Researcher: The surface this binder covers is a patch of helices and loops, with a little strand, on 50S ribosomal protein L1 from Nanoarchaeota. The target sequence is: MDAKEIEAMIQKSKKRNFKQTIELIINLKKSYDLNKAENKFTEYFELPKGKGKKSKIAAIVGPELEKSAKEIFDFVLVKDNIKDLGQNKREIKKIAKKYYIFVAQSSVMPDVGKFLGRYLAARNKMPNPKYGMIFPDNITPEFLKNLYEKMQKMVRITIKNHITFGIIVGSEDMSPDDIKENINAVIGFLINRIPGGKNSIKSIYLKQTMSKSIKVSQW

The starting design is a 67-residue minibinder: EEEMDEESRRLRKLYVLYAAVKDLAKKRGIDVNEVKKLFYEIYRSGDLDEGIRRYRELFEEYERARR

Predicted starting complex, target first:
């Protein structure tokens, strides 16, 4: 899909009063076997140009990083409060749903696993070292700021129960060229990650939240 | 609405084992530095299955300790 097609979609929708999210809609072939474990996953992908809007990101830290983390992250849970939160079923479920990503200091991970693990794992939001969501104890506020900015570029790609799914690739405030770069990066990742690669994909559409989708003709 | 996938199950298992091994080391008077060093190695490598295996081995080793 070229930038001119993306720009046309955005201009058509700009008659609306609010900022819209832009998604890729992936349709896998019916032959894609969702009964095989290797065909299902949840993975985070770092968009090269970011999402164009903020996600809510929580940090779980020891007391030494509390002040720095509160200046940066949308919610901060301090080690001393982990157990109490885990015992408040209603509140931890609310927090686990509200925040898109959880990052955590290495030293608090035993408590996270013990008291919060049930609630975060159920939503596939356990801090995962694969994506840099766990950090060492002796870091600077600058490190935390950079981590927050990296996590803001992350999108979750989930294949589990349906052969049709959406992936966030930007917002209408982003330049068409930046959106195009994100689209190409996501499609390239998906083709390399899924069994059968390109052959498992039936069609791809680009969609804004309140607009008709447009077909991606080359991928 | 989200369903727990296999990687999330492995992550929870890893962190619960980490907590269990650390608690057992403290109960037995064993230096927890090996437990923490192993987590650091797992955290850097991202190899969850190897991490789970090694923490199970440490748990069994520390459980046999008589201090």

How are changes to the binder judged?

Modeller: Every structure and outcome is a computed prediction, with nothing measured in a lab. Each variant is compared with the template, the best design so far.

Researcher: Do M4L and Y15V make it bind better?

Modeller: No, predicted binding is far worse. The binder's Met4 lies in the opening loop against target Ala121 and Ala122. Its Tyr15, in helix 1, touches target Met109, Met126 and Ile134 and hydrogen-bonds to the Pro127 backbone. Valine lacks that reach and the hydroxyl, which may explain the loss, but the variant has no reliable placement and M4L could contribute.

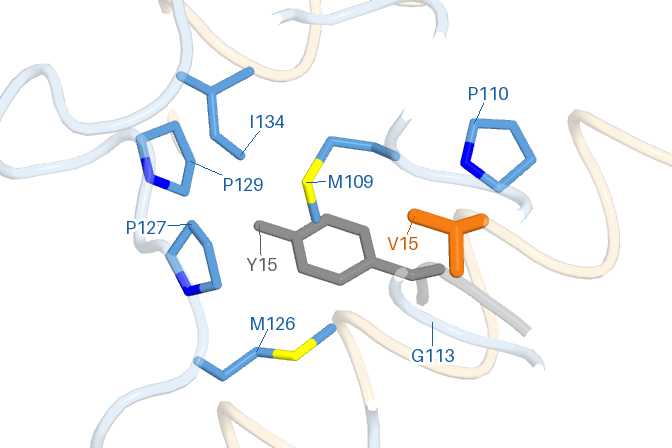
Y15V near target Met109, Met126, Pro127 and Ile134, with the old side chain gray, the new one orange and target residues blue. In every panel, a dashed line is a polar contact in that particular model; only those that persist from model to model count as bonds in the text.

Researcher: Are M4I and A19P favourable or unfavourable?

Modeller: Strongly unfavourable in the prediction, which leaves the new contacts uncertain. The binder's Ala19 rests against target Pro110 from within helix 1, and proline, lacking a backbone amide hydrogen, could disrupt that helix. Isoleucine also puts a branched side chain where flexible methionine meets target Ala121 and Ala122.

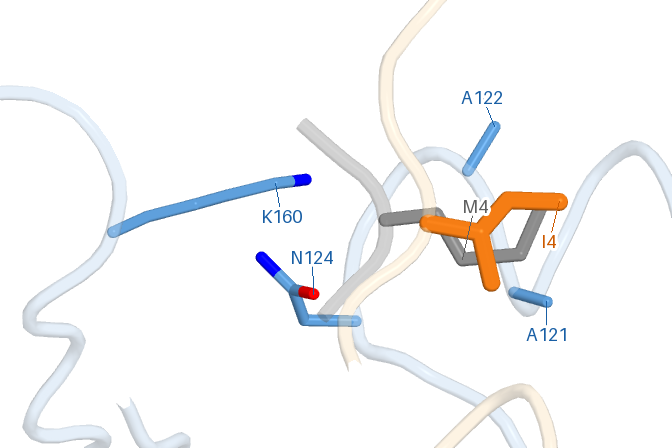
M4I beside target Ala121, Ala122 and Asn124.

Researcher: Does E3D with A19V favour or disfavour binding?

Modeller: It heavily disfavours predicted binding, and no dependable complex emerges. The binder's loop residue Glu3 touches target Lys160 and hydrogen-bonds to Asn161; aspartate keeps the charge but shortens the reach. Valine at binder position 19 is bulkier and less suited to a helix than alanine, so it might crowd target Pro110.

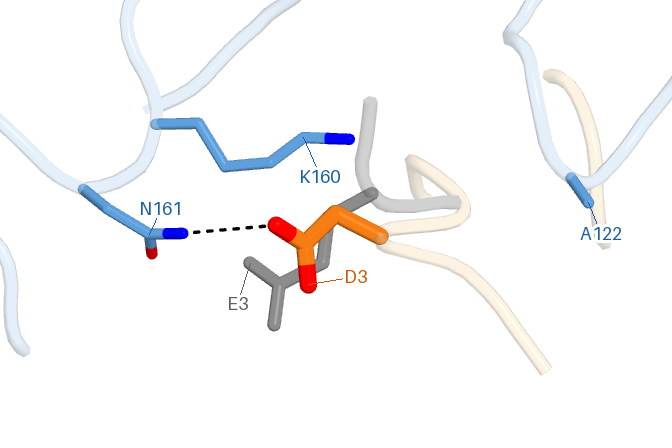
E3D beside target Ala122, Lys160 and Asn161.

Researcher: Do Y15M and L48F compromise binding relative to the template?

Modeller: Yes, severely, as modelled, with no clear docking position. Methionine keeps binder position 15 hydrophobic but gives up the ring and the hydroxyl suited to the target's Pro127 backbone. The binder's Leu48, in helix 3, has no lasting target contact, so any effect of phenylalanine there may come through the fold.

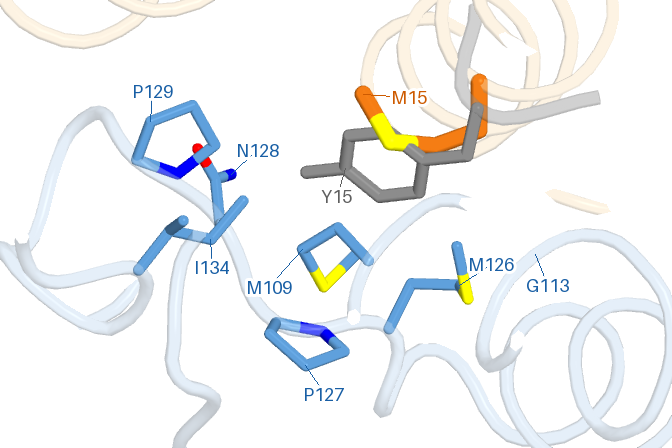
Y15M among target Met109, Met126, Pro127 and Ile134.

Researcher: Will M4K and Y43F let it engage the target more strongly?

Modeller: No, it is expected to engage far less strongly. Lysine brings a charge to where the binder's Met4 covers nonpolar target Ala121 and Ala122. The binder's Tyr43, in helix 2, leans on target Ile134 and Phe135, and phenylalanine removes only its hydroxyl. The charge seems the harsher change, but neither is tested alone and the new contacts are unresolved.

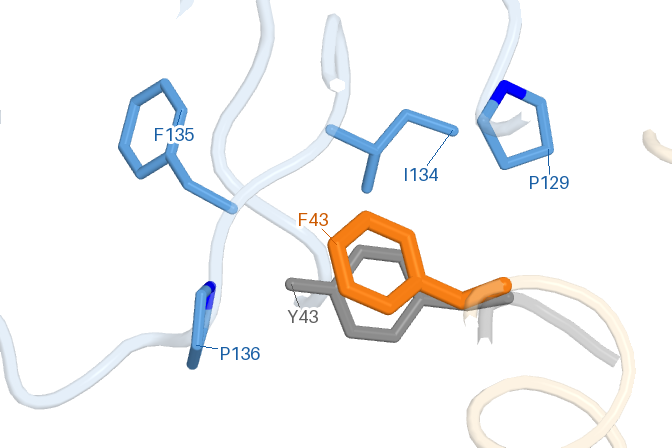
Y43F near target Pro129, Ile134 and Phe135.

Researcher: Is the variant with E7L and D23L stronger or weaker than the template?

Modeller: Much weaker by prediction, and it cannot be placed with confidence. In helix 1, the binder's Glu7 hydrogen-bonds to target Asn128, and its Asp23 forms a salt bridge with target Lys114. Leucine side chains can do neither, so lost polar pairing is a plausible cause.

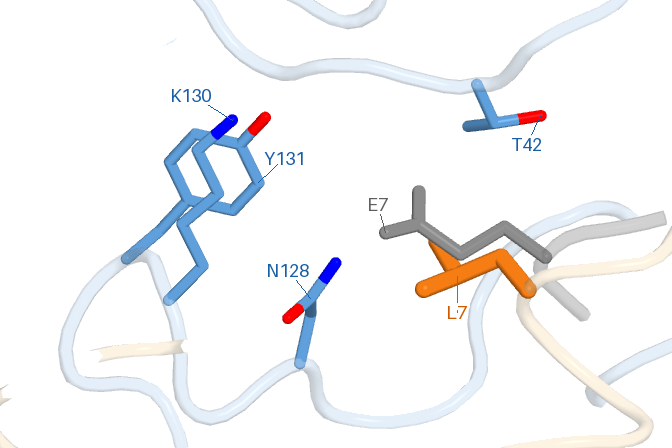
E7L near target Asn128, Lys130 and Tyr131.

Researcher: Do D5N and E7N improve binding?

Modeller: No, computed binding falls sharply, leaving no trustworthy arrangement. The binder's loop residue Asp5 hydrogen-bonds to the side chain and backbone of target Thr42, and through its own backbone to target Asn124. Asparagine can still hydrogen-bond, but both changes remove negative charge, and binder position 7 may now fall short of target Asn128.

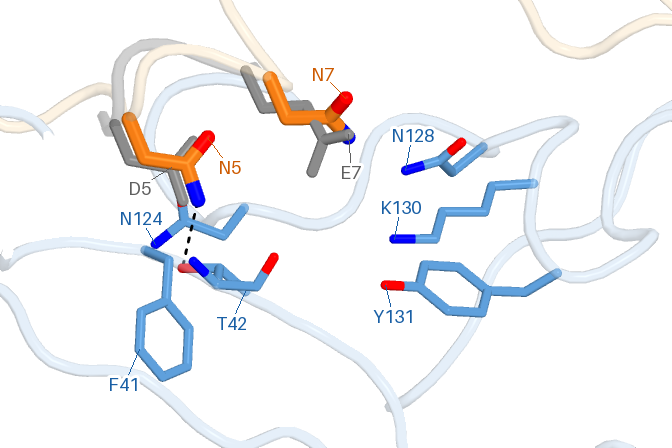
D5N and E7N near target Thr42, Asn124 and Asn128.

Researcher: Would you call E2D with F39Y favourable or unfavourable?

Modeller: The prediction is very unfavourable. The binder's Glu2, in the opening loop, only grazes target Ala122, whereas its Phe39, in helix 2, nestles against target Ser106, Met109 and Ile134. An added hydroxyl may fit poorly in that largely nonpolar spot, though there is no reliable complex to confirm it.

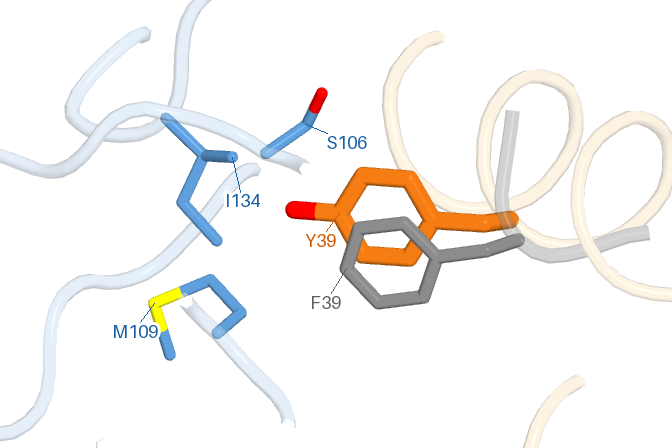
F39Y beside target Ser106, Met109 and Ile134.

Researcher: Comment on whether F39L and L48A favour binding.

Modeller: They greatly disfavour it in the model, and the binder's placement becomes uncertain. Leucine cannot reproduce the flat ring that binder Phe39 presents to target Met109 and Ile134. Shrinking the binder's Leu48 removes no steady target contact but might loosen the fold.

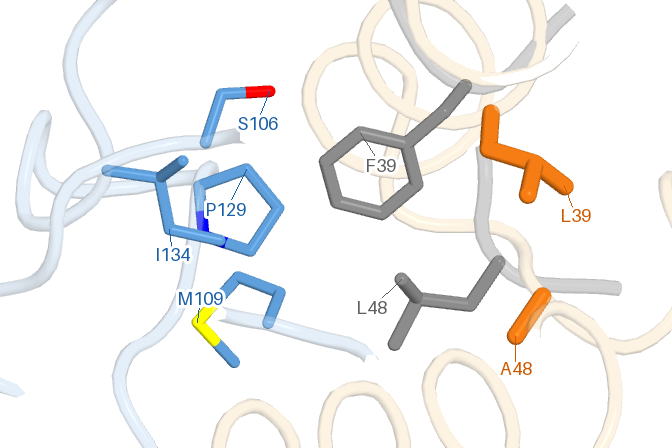
F39L and L48A, laid onto the earlier design's pose, with target Ser106, Met109, Pro129 and Ile134.

Researcher: Do E3D and G46A compromise binding?

Modeller: No, they give a large predicted improvement, and this becomes the template. The binder's Gly46, in the loop after helix 2, has no persistent target contact, while alanine there touches target Pro129 and Lys130. Binder Asp3 exchanges the glutamate's contacts for a backbone hydrogen bond to target Lys160. Elsewhere, binder Glu7 gains a salt bridge with target Lys130, and binder Tyr43 reaches target Ser106.

The added methyl group plausibly extends the interface, though neither change is isolated. Since E3D is compatible with a gain here, A19V looks the likelier cause of the loss when those two are paired.

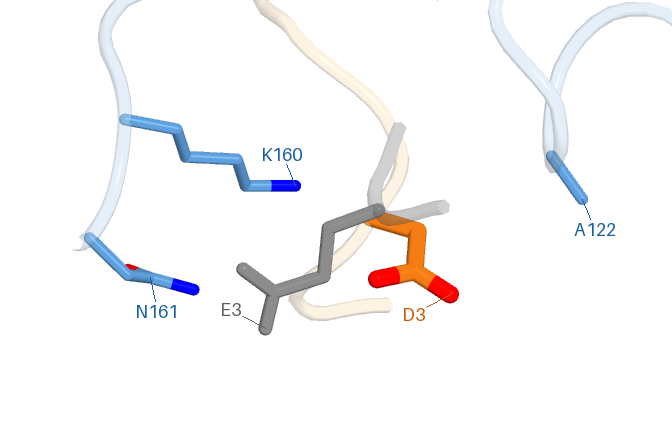
E3D with target Ala122, Lys160 and Asn161.

Researcher: Will Y15R and Y43T make this template engage more strongly?

Modeller: No, far less strongly in the prediction, with no convincing bound position. Arginine puts a charge where the binder's Tyr15 meets target Met109, Met126 and Ile134. Threonine is probably too short to span target Ser106, Pro129 and Ile134 as the binder's Tyr43 does. Both take aromatic rings away from a mostly hydrophobic patch.

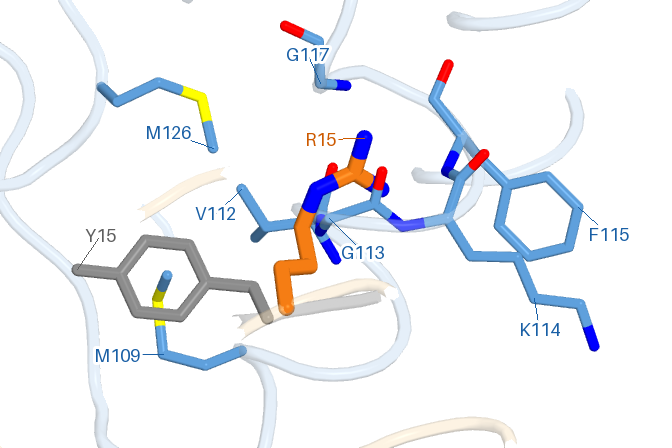
Y15R, laid onto the earlier design's pose, near target Met109, Gly113 and Met126.

Researcher: Is the variant with D5Q and K22H a stronger or weaker binder?

Modeller: Far weaker, as computed. Binder Gln5 keeps the backbone hydrogen bond to target Asn124 and adds packing there and against target Phe41. In helix 1, binder Lys22 touches target Pro110 and sits near the target's like-charged Lys79; histidine keeps no steady contact.

The interface also shifts. Binder Ser8 and Tyr43 gain hydrogen bonds to the target backbone, and binder Tyr40 meets target Ser106, but binder Met4, Tyr43 and Ala46 lose target Ala122, Ser106 and Pro129, respectively. That lost packing may outweigh the gains.

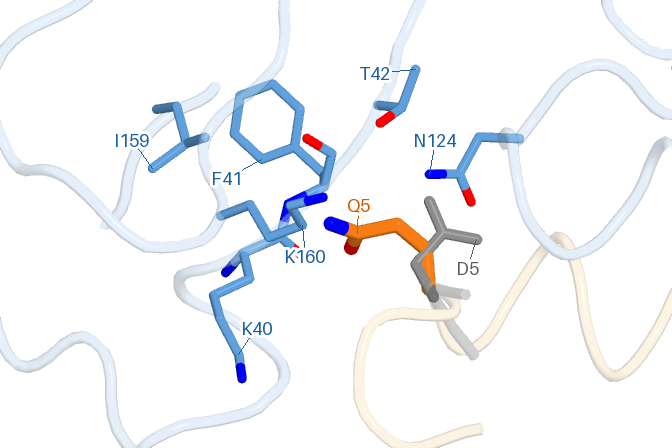
D5Q near target Phe41, Thr42 and Asn124.

Researcher: Do S8D and L11E make it bind better?

Modeller: No, predicted binding is far worse, with no settled complex. In helix 1, binder Ser8 fits against target Ala121 and hydrogen-bonds to Asn124, while binder Leu11 covers target Met126 and Asn128. Partly burying neighbouring negative charges there is probably costly.

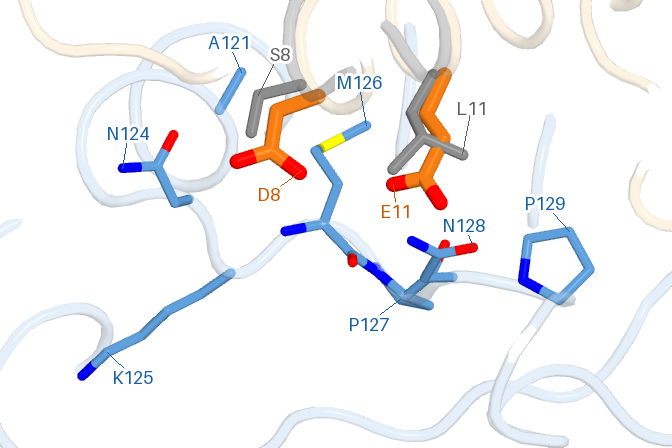
L11E and S8D, laid onto the earlier design's pose, near target Ala121, Asn124, Met126 and Asn128.

Researcher: Are D3A and D5L favourable or unfavourable?

Modeller: Strongly unfavourable, as modelled. Binder Ala3 loses the backbone hydrogen bond to target Lys160 and merely brushes it. Binder Leu5 keeps its backbone bond to target Asn124 and spreads over target Lys40, Phe41 and Thr42, while binder Tyr43 loses target Pro129. Losing acidic groups near target lysines may outweigh the added packing.

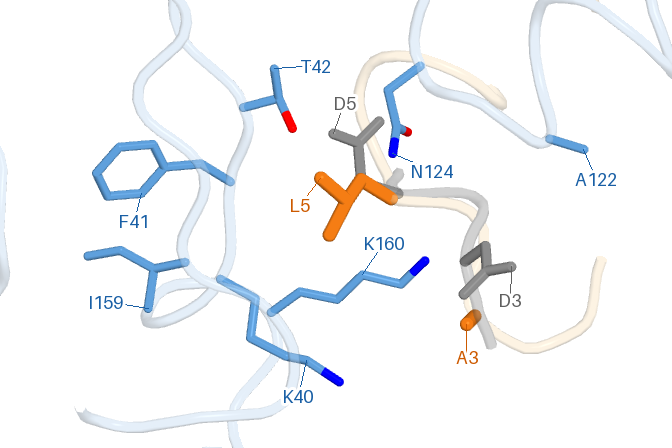
D5L and D3A near target Lys40, Phe41, Thr42, Asn124 and Lys160.

Researcher: Do E2D and R12K favour or disfavour binding?

Modeller: They favour predicted binding, and both join the template. Binder Glu2 only grazes target Lys160, whereas aspartate settles against target Ala122, and binder Asp3 gains packing with target Lys160. In helix 1, binder Lys12 meets target Gly117, Arg118 and Ala121 just as arginine does. A better-seated opening loop could explain the gain, but the changes cannot be separated. The result also casts suspicion on F39Y in the earlier E2D variant.

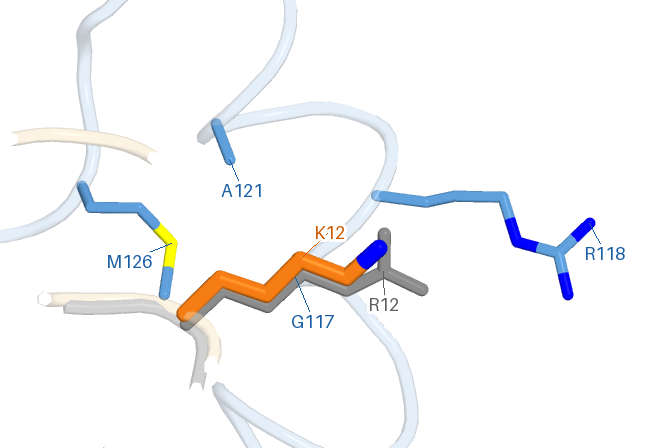
R12K beside target Gly117, Arg118 and Ala121.

Researcher: Do D2F and K22W compromise binding?

Modeller: Yes, greatly, by prediction. Binder Phe2 keeps target Ala122 and adds Arg123, but binder Trp22 loses lysine's faint touch on target Pro110. Binder Tyr43 trades target Ser106 for Phe135 and a hydrogen bond to the Ile134 backbone. Binder Glu7 loses its salt bridge to target Lys130, and binder Val16 leaves target Gly113. The bulky rings may be shifting the whole binder.

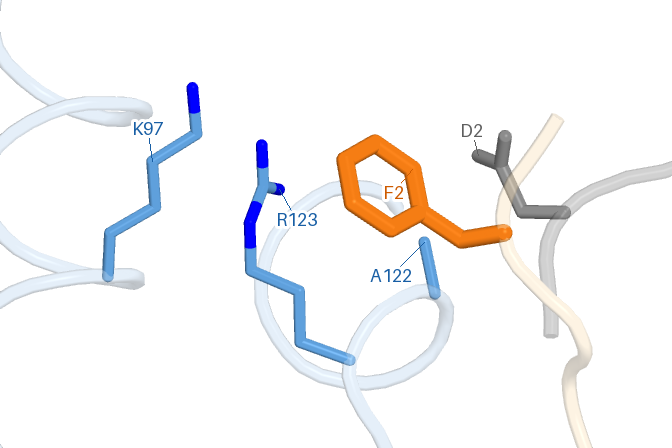
D2F near target Lys97, Ala122 and Arg123.

Researcher: Which design is best overall?

Modeller: The one carrying E2D, E3D, R12K and G46A, predicted to bind far better than the start, with a confidently modelled interface: EDDMDEESRRLKKLYVLYAAVKDLAKKRGIDVNEVKKLFYEIYRSADLDEGIRRYRELFEEYERARR

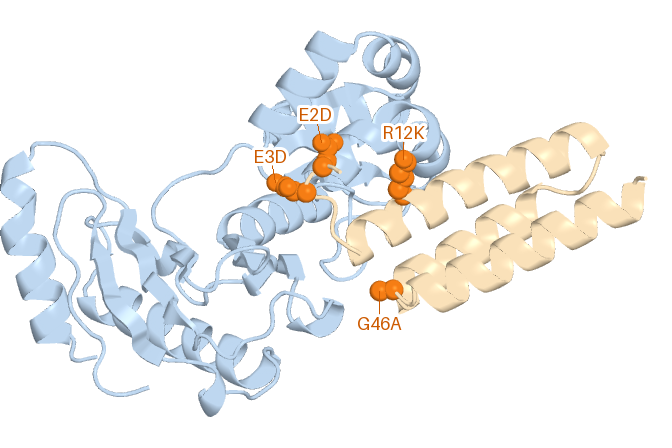
The final complex, with the target pale blue, the binder pale orange and side chains that differ from the start as orange spheres.

Researcher: What does this target want from a binder?

Modeller: The predictions favour aromatic binder residues Tyr15, Phe39 and Tyr43, together with Leu11, over the target's Met109, Met126 and Ile134. Around them, they favour small side chains at binder Ser8, Ala19 and Ala46, with binder Met4 and Lys12 against target Ala121. At the rim, they favour aspartates at binder positions 2, 3 and 5, and binder Glu7 and Asp23 paired with target Lys130 and Lys114.

Because changes come in pairs, each preference is an inference. The predictions argue against charging the hydrophobic contacts, removing the central rings or the rim's acids, putting proline or valine at binder position 19, and placing rings at binder positions 2 and 22.